User: The target is gamma-butyrobetaine hydroxylase-like N-terminal domain-containing protein, from bacteria.

Target sequence: MRLEPTNIQQIGDELAIAWNDGTESFFKLEMLRRTCPCAACGGEPDVLGNVSSRQRGITYTDKSFQLVGFDLVGGYALQPRWEDGHSSGIYSFTYLRRLAQAAD

Starting minibinder: QSALELLRRFARNLRNIGDEESAREFERILREEGEEAALRYIEMVAKNGGKYAKMSPRFAARYAYKVREAMQ

Predicted complex (target, then binder):
């Protein structure tokens, strides 16, 4: 059975996800933003396979850690929309599970 | 987030998951008995699970924690 959310809610400064295996994860919004997997935030590998950490010079503000909303993508991922206008991060459900386990 | 905003969000999310009956009861408690009574309702859901509402006990516990923190 593939990992899927059954319920997703923002509770204060956290995003709460109930999973179809009966478990639940809680993610601080700041942590989600700082671990955004998009190319600009995580960088893209160069031709030698090295990951560039260069960002577009974005400075985080309070709005960077607040959600306008989020969308489900193709049954495999979550796409947050941040109040600072950033929305390019596609967080697969397996990536979210990894983040939750690393925080434990 | 203010305590009141968190409490209203709790009710909205009960509706979003299809538990309109619990949402109406919670909203009645909040309106007629106040924020501390509403918090006690959430704590009951956290303690007793889905018998009182469809909200996950752990989600309810997070709401209760955040509401209590906001009421300080």
């Amino acid at each position: 059975m593939r990992l899927e959310p059954t319920n997703i809610q923002q509770i204060g400064d956290e995003l709460a996800i109930a999973w179809n295996d009966g478990t639940e994860s809680f993610f601080k919004l700041e942590m989600l933003r700082r671990t955004c997997p998009c190319a600009a935030c995580g960088g893209e590998p160069d031709v030698l396979g090295n990951v560039s950490s260069r960002q577009r010079g974005i400075t985080y503000t309070d709005k960077s850690f607040q959600l306008v909303g989020f969308d489900l993508v193709g049954g495999y991922a979550l796409q947050p929309r941040w109040e600072d206008g950033h929305s390019s991060g596609i967080y697969s459900f397996t990536y979210l599970r990894r983040l939750a386990q690393a925080a434990d | 987030q203010s305590a009141l905003e968190l409490l209203r969000r709790f009710a909205r999310n009960l509706r979003n998951i299809g538990d309109e009956e619990s949402a109406r009861e919670f909203e009645r408690i909040l309106r007629e008995e106040g924020e501390e009574a509403a918090l006690r309702y959430i704590e009951m859901v956290a303690k007793n699970g889905g018998k009182y509402a469809k909200m996950s006990p752990r989600f309810a516990a997070r709401y209760a924690y955040k509401v209590r923190e906001a009421m300080q």

All structures and binding effects here are computed, not measured.

In the first round, is the N13L/R58M/F59N variant worth pursuing for binding?

Expert: No, it is predicted to bind far worse than the starting design, and has no reliable placement. In the start, binder N13 hydrogen-bonds to target Q9, and binder R58 forms a salt bridge with target E24. Binder F59 covers target Q9, I11, A16, I17, A18, E24 and F26. Losing two polar partners and a broad hydrophobic contact together leaves no single culprit.

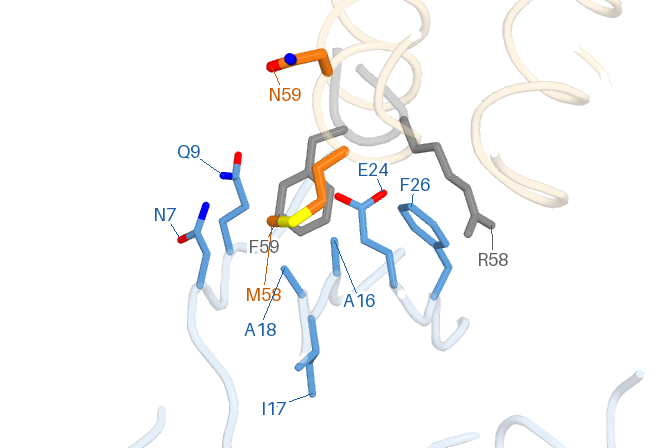
F59N and R58M near target A16, E24 and F26, with old side chains gray, new ones orange and target residues blue. In every panel, a dashed line is a polar contact in that particular model; only those that persist from model to model count as bonds in the text.

User: Briefly: F59G/R62H and binding?

Expert: They greatly impair predicted binding, leaving the pose uncertain. Both sit in the binder's fourth helix, where R62 lies against target I11 and F26 and pairs with E14. Glycine removes the ring at 59 and tends to loosen helices, while histidine is shorter than arginine and mostly neutral.

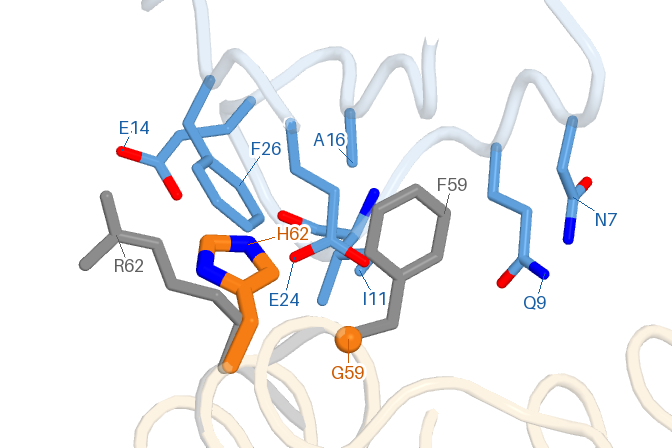
F59G and R62H on the earlier pose, near target I11, E14 and F26.

User: True or false: Q1N strengthens binding to the target.

Expert: False; predicted binding is essentially unchanged. Binder Q1 hydrogen-bonds to the backbone of target G12, while the shorter asparagine makes no lasting contact. That bond seems dispensable, and the start remains the running best.

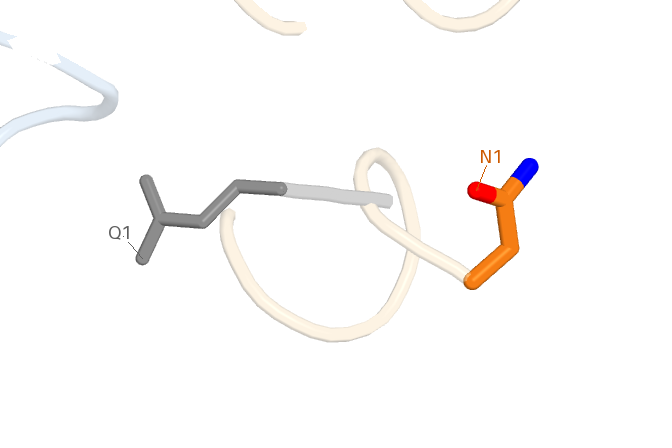
Q1N, with the old binder laid onto the new pose and no target residue close enough to draw.

User: Does R58L give the target a stronger partner than the running best?

Expert: No, a much weaker one is predicted, without a dependable pose. Binder R58 rests against target F26 and holds E24 through both a salt bridge and a backbone hydrogen bond. Leucine can form neither, which suggests hydrophobic contact alone is insufficient here.

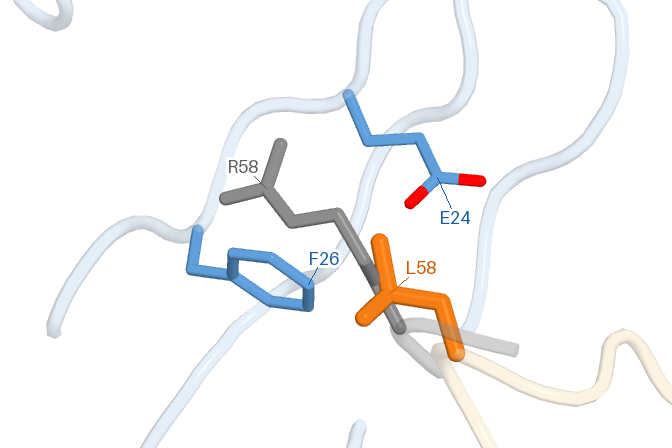
R58L beside target E24 and F26.

User: Is R58F/K66E worth pursuing?

Expert: No, computed binding is far worse and the docking unresolved. Binder 58 again loses its charge. Binder K66 pairs with target D13 but sits near the like-charged K28, so glutamate could trade attraction to one for attraction to the other. Its own effect can't be separated.

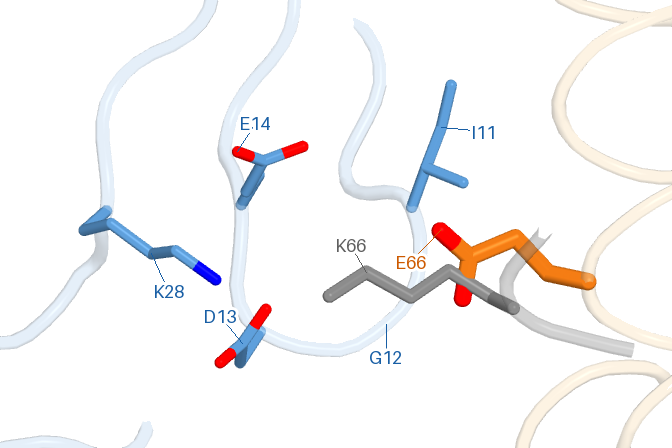
K66E near target D13, E14 and K28.

User: Briefly: R62F and binding?

Expert: It sharply impairs predicted binding, and no clear pose emerges. Phenylalanine gives up the salt bridge to target E14, and its rigid ring may fit poorly where arginine's flexible chain lies against target I11 and F26.

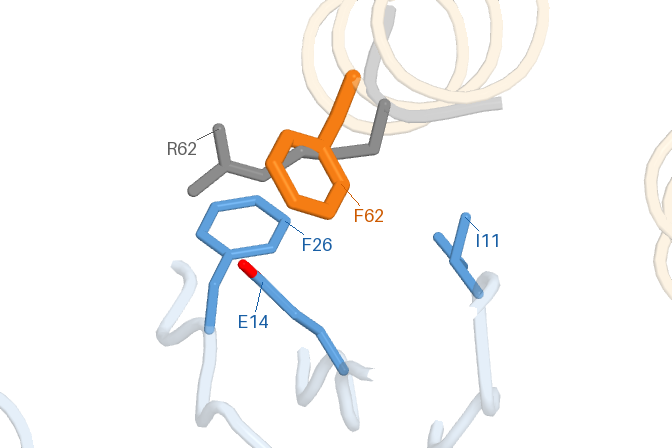
R62F beside target I11, E14 and F26.

User: True or false: R58D/F59Q/R62M strengthens binding.

Expert: False; modelled binding gets much weaker, with no trustworthy placement. Aspartate would put a negative charge beside target E24, glutamine replaces the central ring, and methionine cannot pair with target E14. Any of these could contribute.

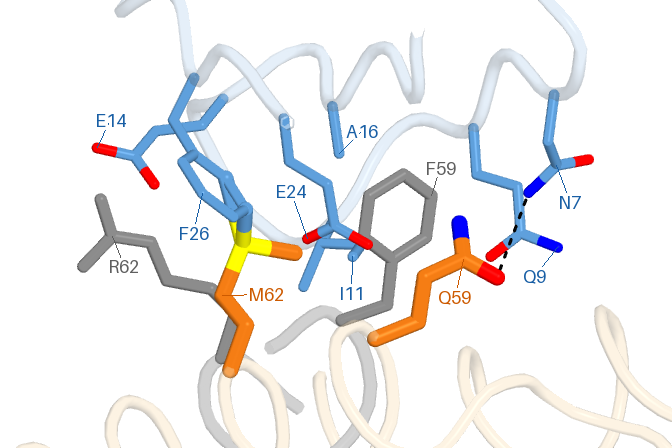
F59Q and R62M near target I11, E14, E24 and F26.

User: Does R15K/F59K/K66L make a stronger partner?

Expert: No, a far weaker one is expected, and its position is undefined. Binder R15 has no steady target contact to lose, while leucine at 66 forfeits the pairing with target D13. Lysine at 59 would bring a charge onto target A16, A18 and F26, a plausible but unisolated cause.

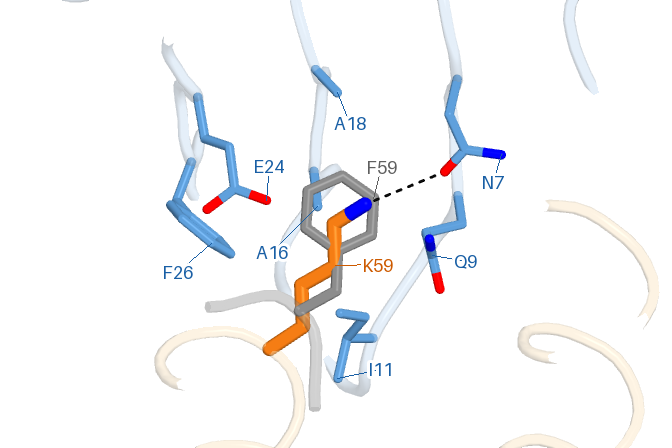
F59K near target A16, A18, E24 and F26.

User: Is M55S/R62Y worth pursuing?

Expert: No, it is predicted to bind far worse, and finds no settled pose. Binder M55, in a loop, only grazes target Q9. Tyrosine puts another ring at 62, so the result resembles R62F, though serine may contribute.

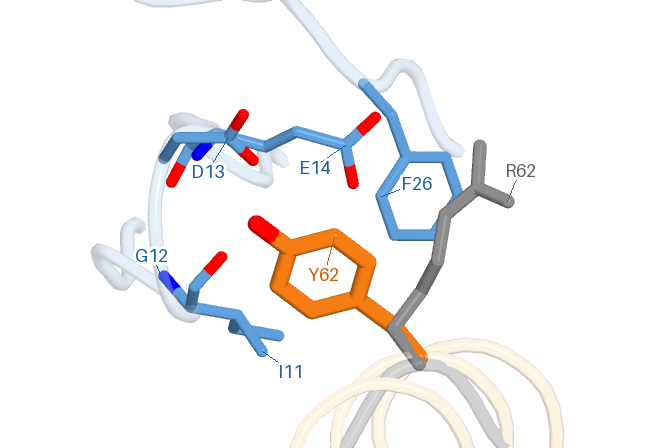
R62Y on the earlier pose, near target I11, E14 and F26.

User: Briefly: L7M/N16Q and binding?

Expert: They improve predicted binding, and this variant becomes the running best. Both lie in the binder's first helix. Position 7 has no steady target contact before or after, but Q16 gains a hydrogen bond to target Q9, probably through its extra length.

The neighbours rearrange too. Binder N13 moves its hydrogen bond from target Q9 to N7, and binder I17 now touches that N7. Binder Y63 loses its bond to target Q9, and F59 its contact with target I11. Q16 is the more visible explanation, but M7 could help within the fold.

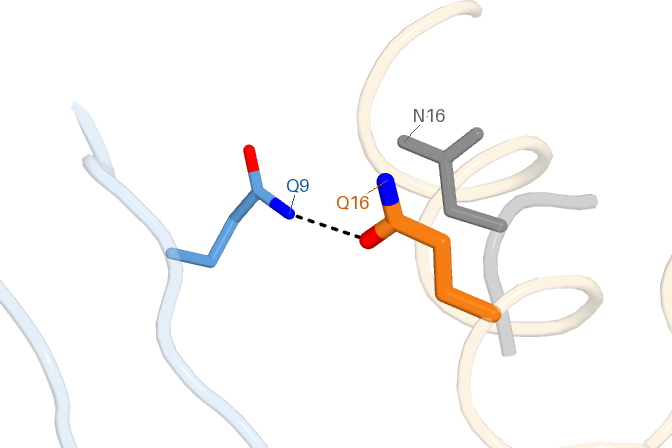
N16Q beside target Q9.

User: True or false: L6F/R12T/F59Y strengthens binding.

Expert: False; predicted binding gets much weaker. Binder F6 sits more fully against target G12, T12 stays out of contact like R12, and Q1 loses its backbone bond. Y59 hydrogen-bonds to the backbone of target N7, A16, I17 and A18, but no longer nestles against Q9. Burying a hydroxyl may cost more than those bonds repay, though the other changes cloud that reading.

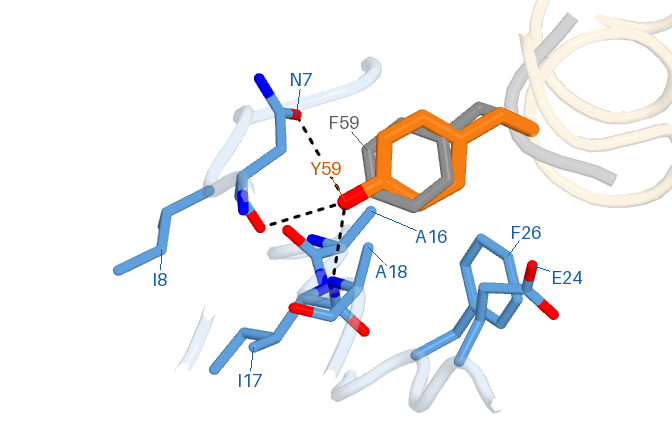
F59Y near target N7, A16, I17 and A18.

User: Does E21K give the target a stronger partner?

Expert: No, an equivalent one is predicted, so it isn't kept. Position 21, in the binder's second helix, has no sustained target contact with either charge.

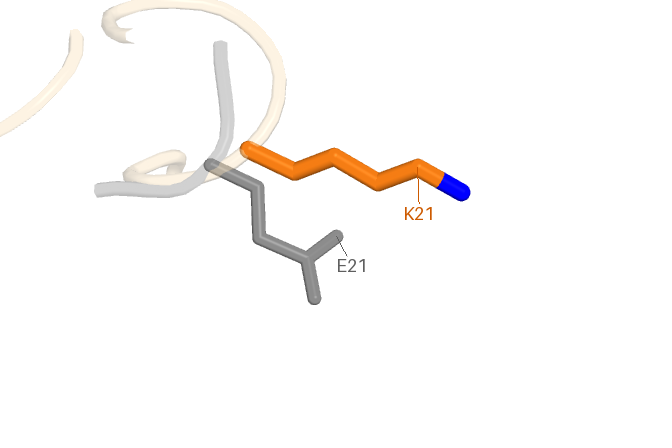
E21K, with no target residue close enough to draw.

User: Is R62L worth pursuing?

Expert: Yes, it is predicted to bind better and becomes the running best. Leucine loses the salt bridge but lies against target I11, E14 and F26. The charge is therefore dispensable here. Since phenylalanine fared badly, albeit in the starting design, the site seems to prefer an aliphatic chain to a ring.

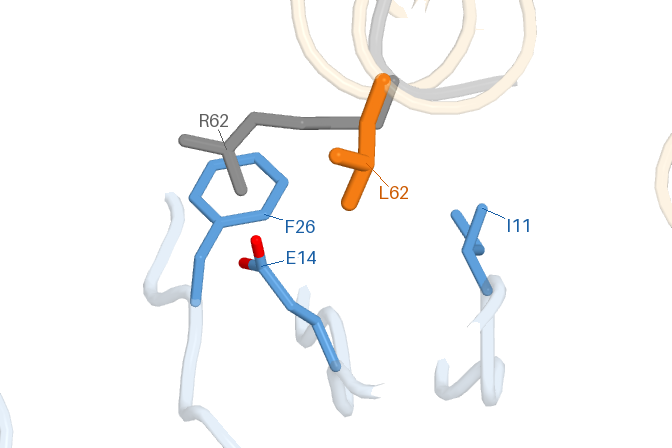
R62L beside target I11, E14 and F26.

User: Briefly: N13R and binding?

Expert: It severely impairs computed binding, and the pose becomes unreliable. Binder N13 hydrogen-bonds to target N7 while touching Q9. Arginine is probably too long for this close approach to the target's strand.

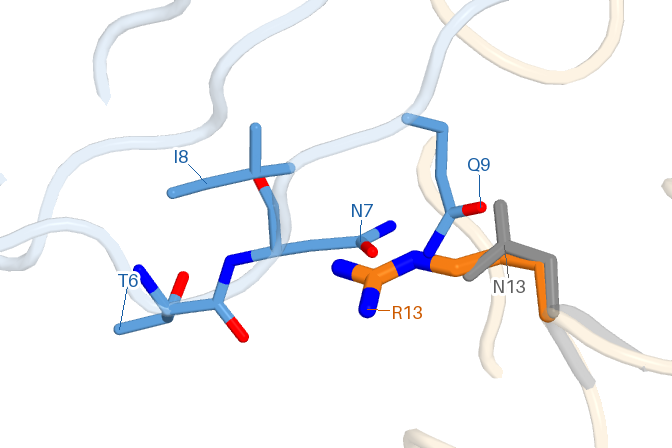
N13R on the earlier pose, near target T6, N7, I8 and Q9.

User: True or false: Q1K/L62P/Y63D strengthens binding.

Expert: False; predicted binding falls steeply, with no credible docking. Binder L62 and Y63 both cover target I11. Proline would likely distort their helix, and aspartate offers a charge to a hydrophobic surface. The Q1 bond to target G12, dispensable earlier, is a less likely cause.

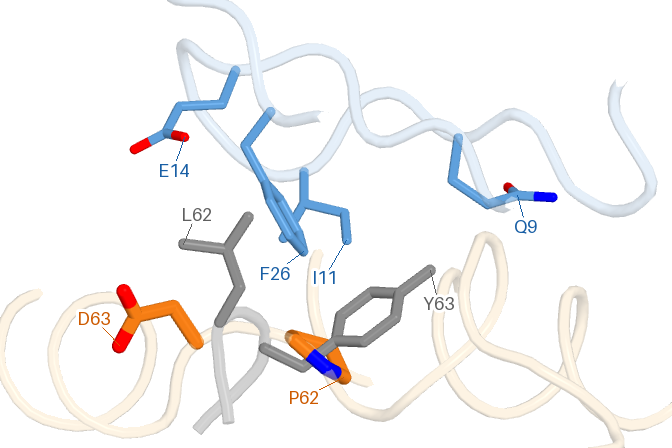
L62P and Y63D on the earlier pose, near target I11, E14 and F26.

User: Does I17Q/R58V make a stronger partner?

Expert: No, a much weaker one is predicted. Binder 17 still touches target N7, and binder N13 regains a bond to target Q9. However, V58 reaches only target F26, abandoning E24. That loss is the likelier cause, given R58L.

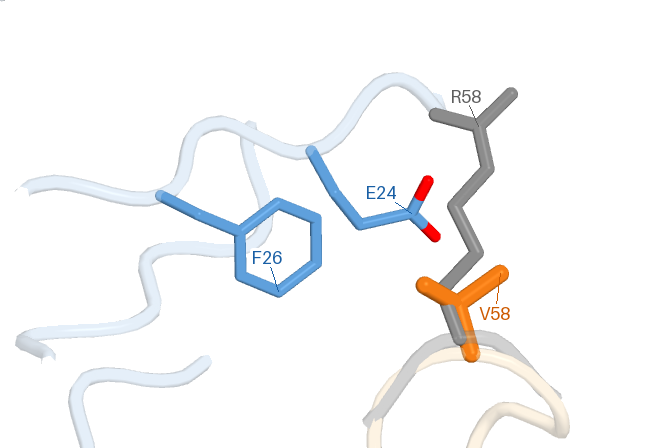
R58V beside target E24 and F26.

User: Is Q1L/L62F worth pursuing?

Expert: No, it is expected to bind far worse, and lacks a convincing pose. Binder Q1 is again replaced, but suspicion falls on the ring at 62. With leucine as the comparison there is no salt bridge to lose, which points to shape against target I11 and F26.

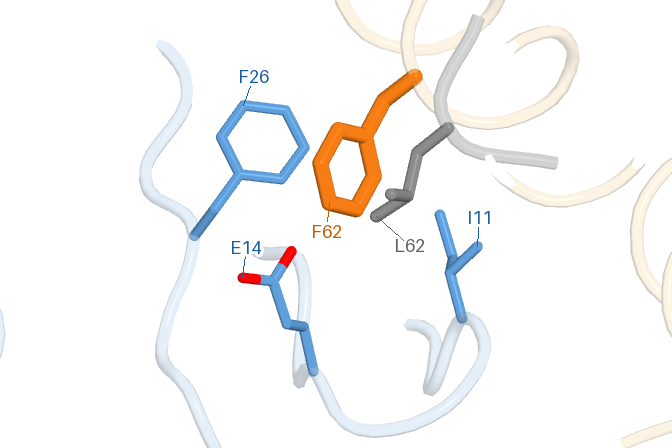
L62F beside target I11, E14 and F26.

User: Briefly: E21K/L62R/Y63F and binding?

Expert: They impair predicted binding. Binder K21 remains out of contact, R62 restores the salt bridge to target E14, and F63 still touches target I11. Elsewhere, binder R9 meets target Q10, and N13 swaps its bond to target N7 for Q9 and the Q10 backbone. Binder Q16 and Q1 lose their hydrogen bonds. Undoing R62L may explain part of the drop, but the lost hydroxyl at 63 could matter too.

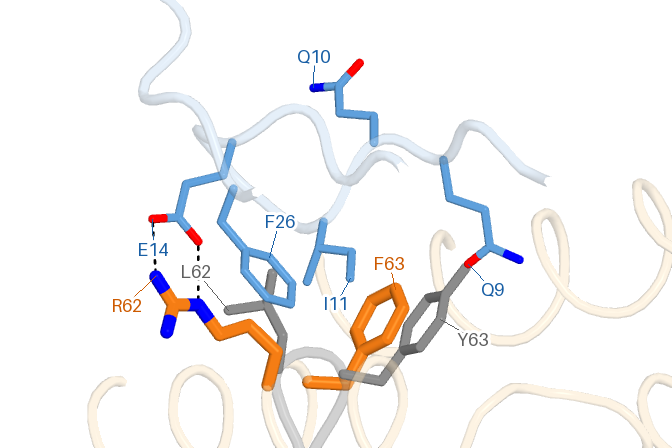
L62R and Y63F near target Q9, I11, E14 and F26.

User: True or false: L6H/L62K/K66V strengthens binding.

Expert: True, predicted binding improves, and all three changes are kept. Binder K62 lies against target I11 and F26 and pairs with E14. V66 keeps its predecessor's contact with target I11, dropping both the D13 salt bridge and the like charge near K28. Binder 6 leaves target I11 and only brushes G12, while Q1 loses its bond. Better charge placement may explain the gain, but no change is isolated.

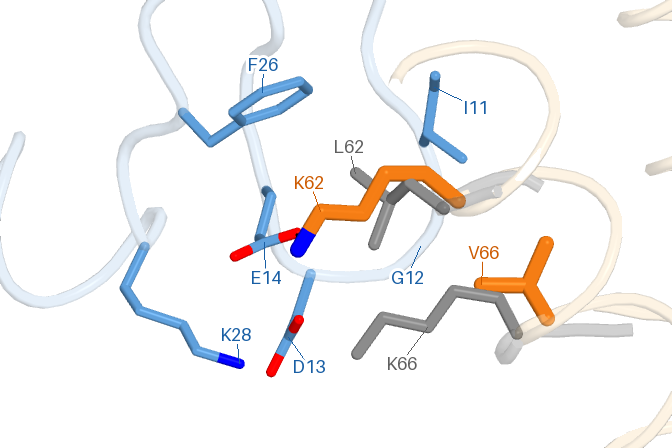
L62K and K66V near target I11, D13, E14, F26 and K28.

User: Which design is best overall, and what does this target want?

Expert: The best carries L6H/L7M/N16Q/R62K/K66V. It is predicted to bind far better than the start, with a confidently modelled interface.

Final sequence: QSALEHMRRFARNLRQIGDEESAREFERILREEGEEAALRYIEMVAKNGGKYAKMSPRFAAKYAYVVREAMQ

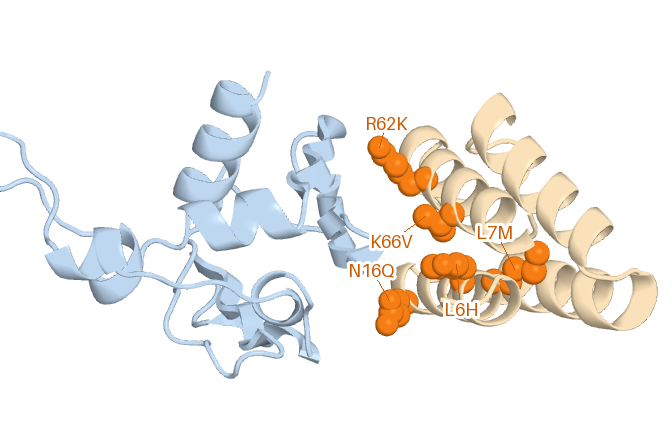
The final complex, with the target pale blue, the binder pale orange and side chains that differ from the start as orange spheres.

The predictions favor a fourth helix laid across the target's strands. Binder F59 covers the patch around target A16, A18 and F26. Every variant replacing it fares much worse, although it is never changed alone. Binder R58 supplies the long, positive side chain that target E24 appears to need, and S56 adds a hydrogen bond there.

At binder 62 they favor leucine or lysine against target I11 and F26, with the E14 salt bridge optional. Binder Y63 and V66 add hydrophobic cover for target I11. On the first helix, they favor a compact amide at 13 for target N7, with I17 alongside, and a longer amide at 16 for target Q9. Binder positions 1 and 21 seem to matter little.

The predictions argue against removing the charge at binder 58, polar or tiny residues at 59, rings or proline at 62, and arginine at 13.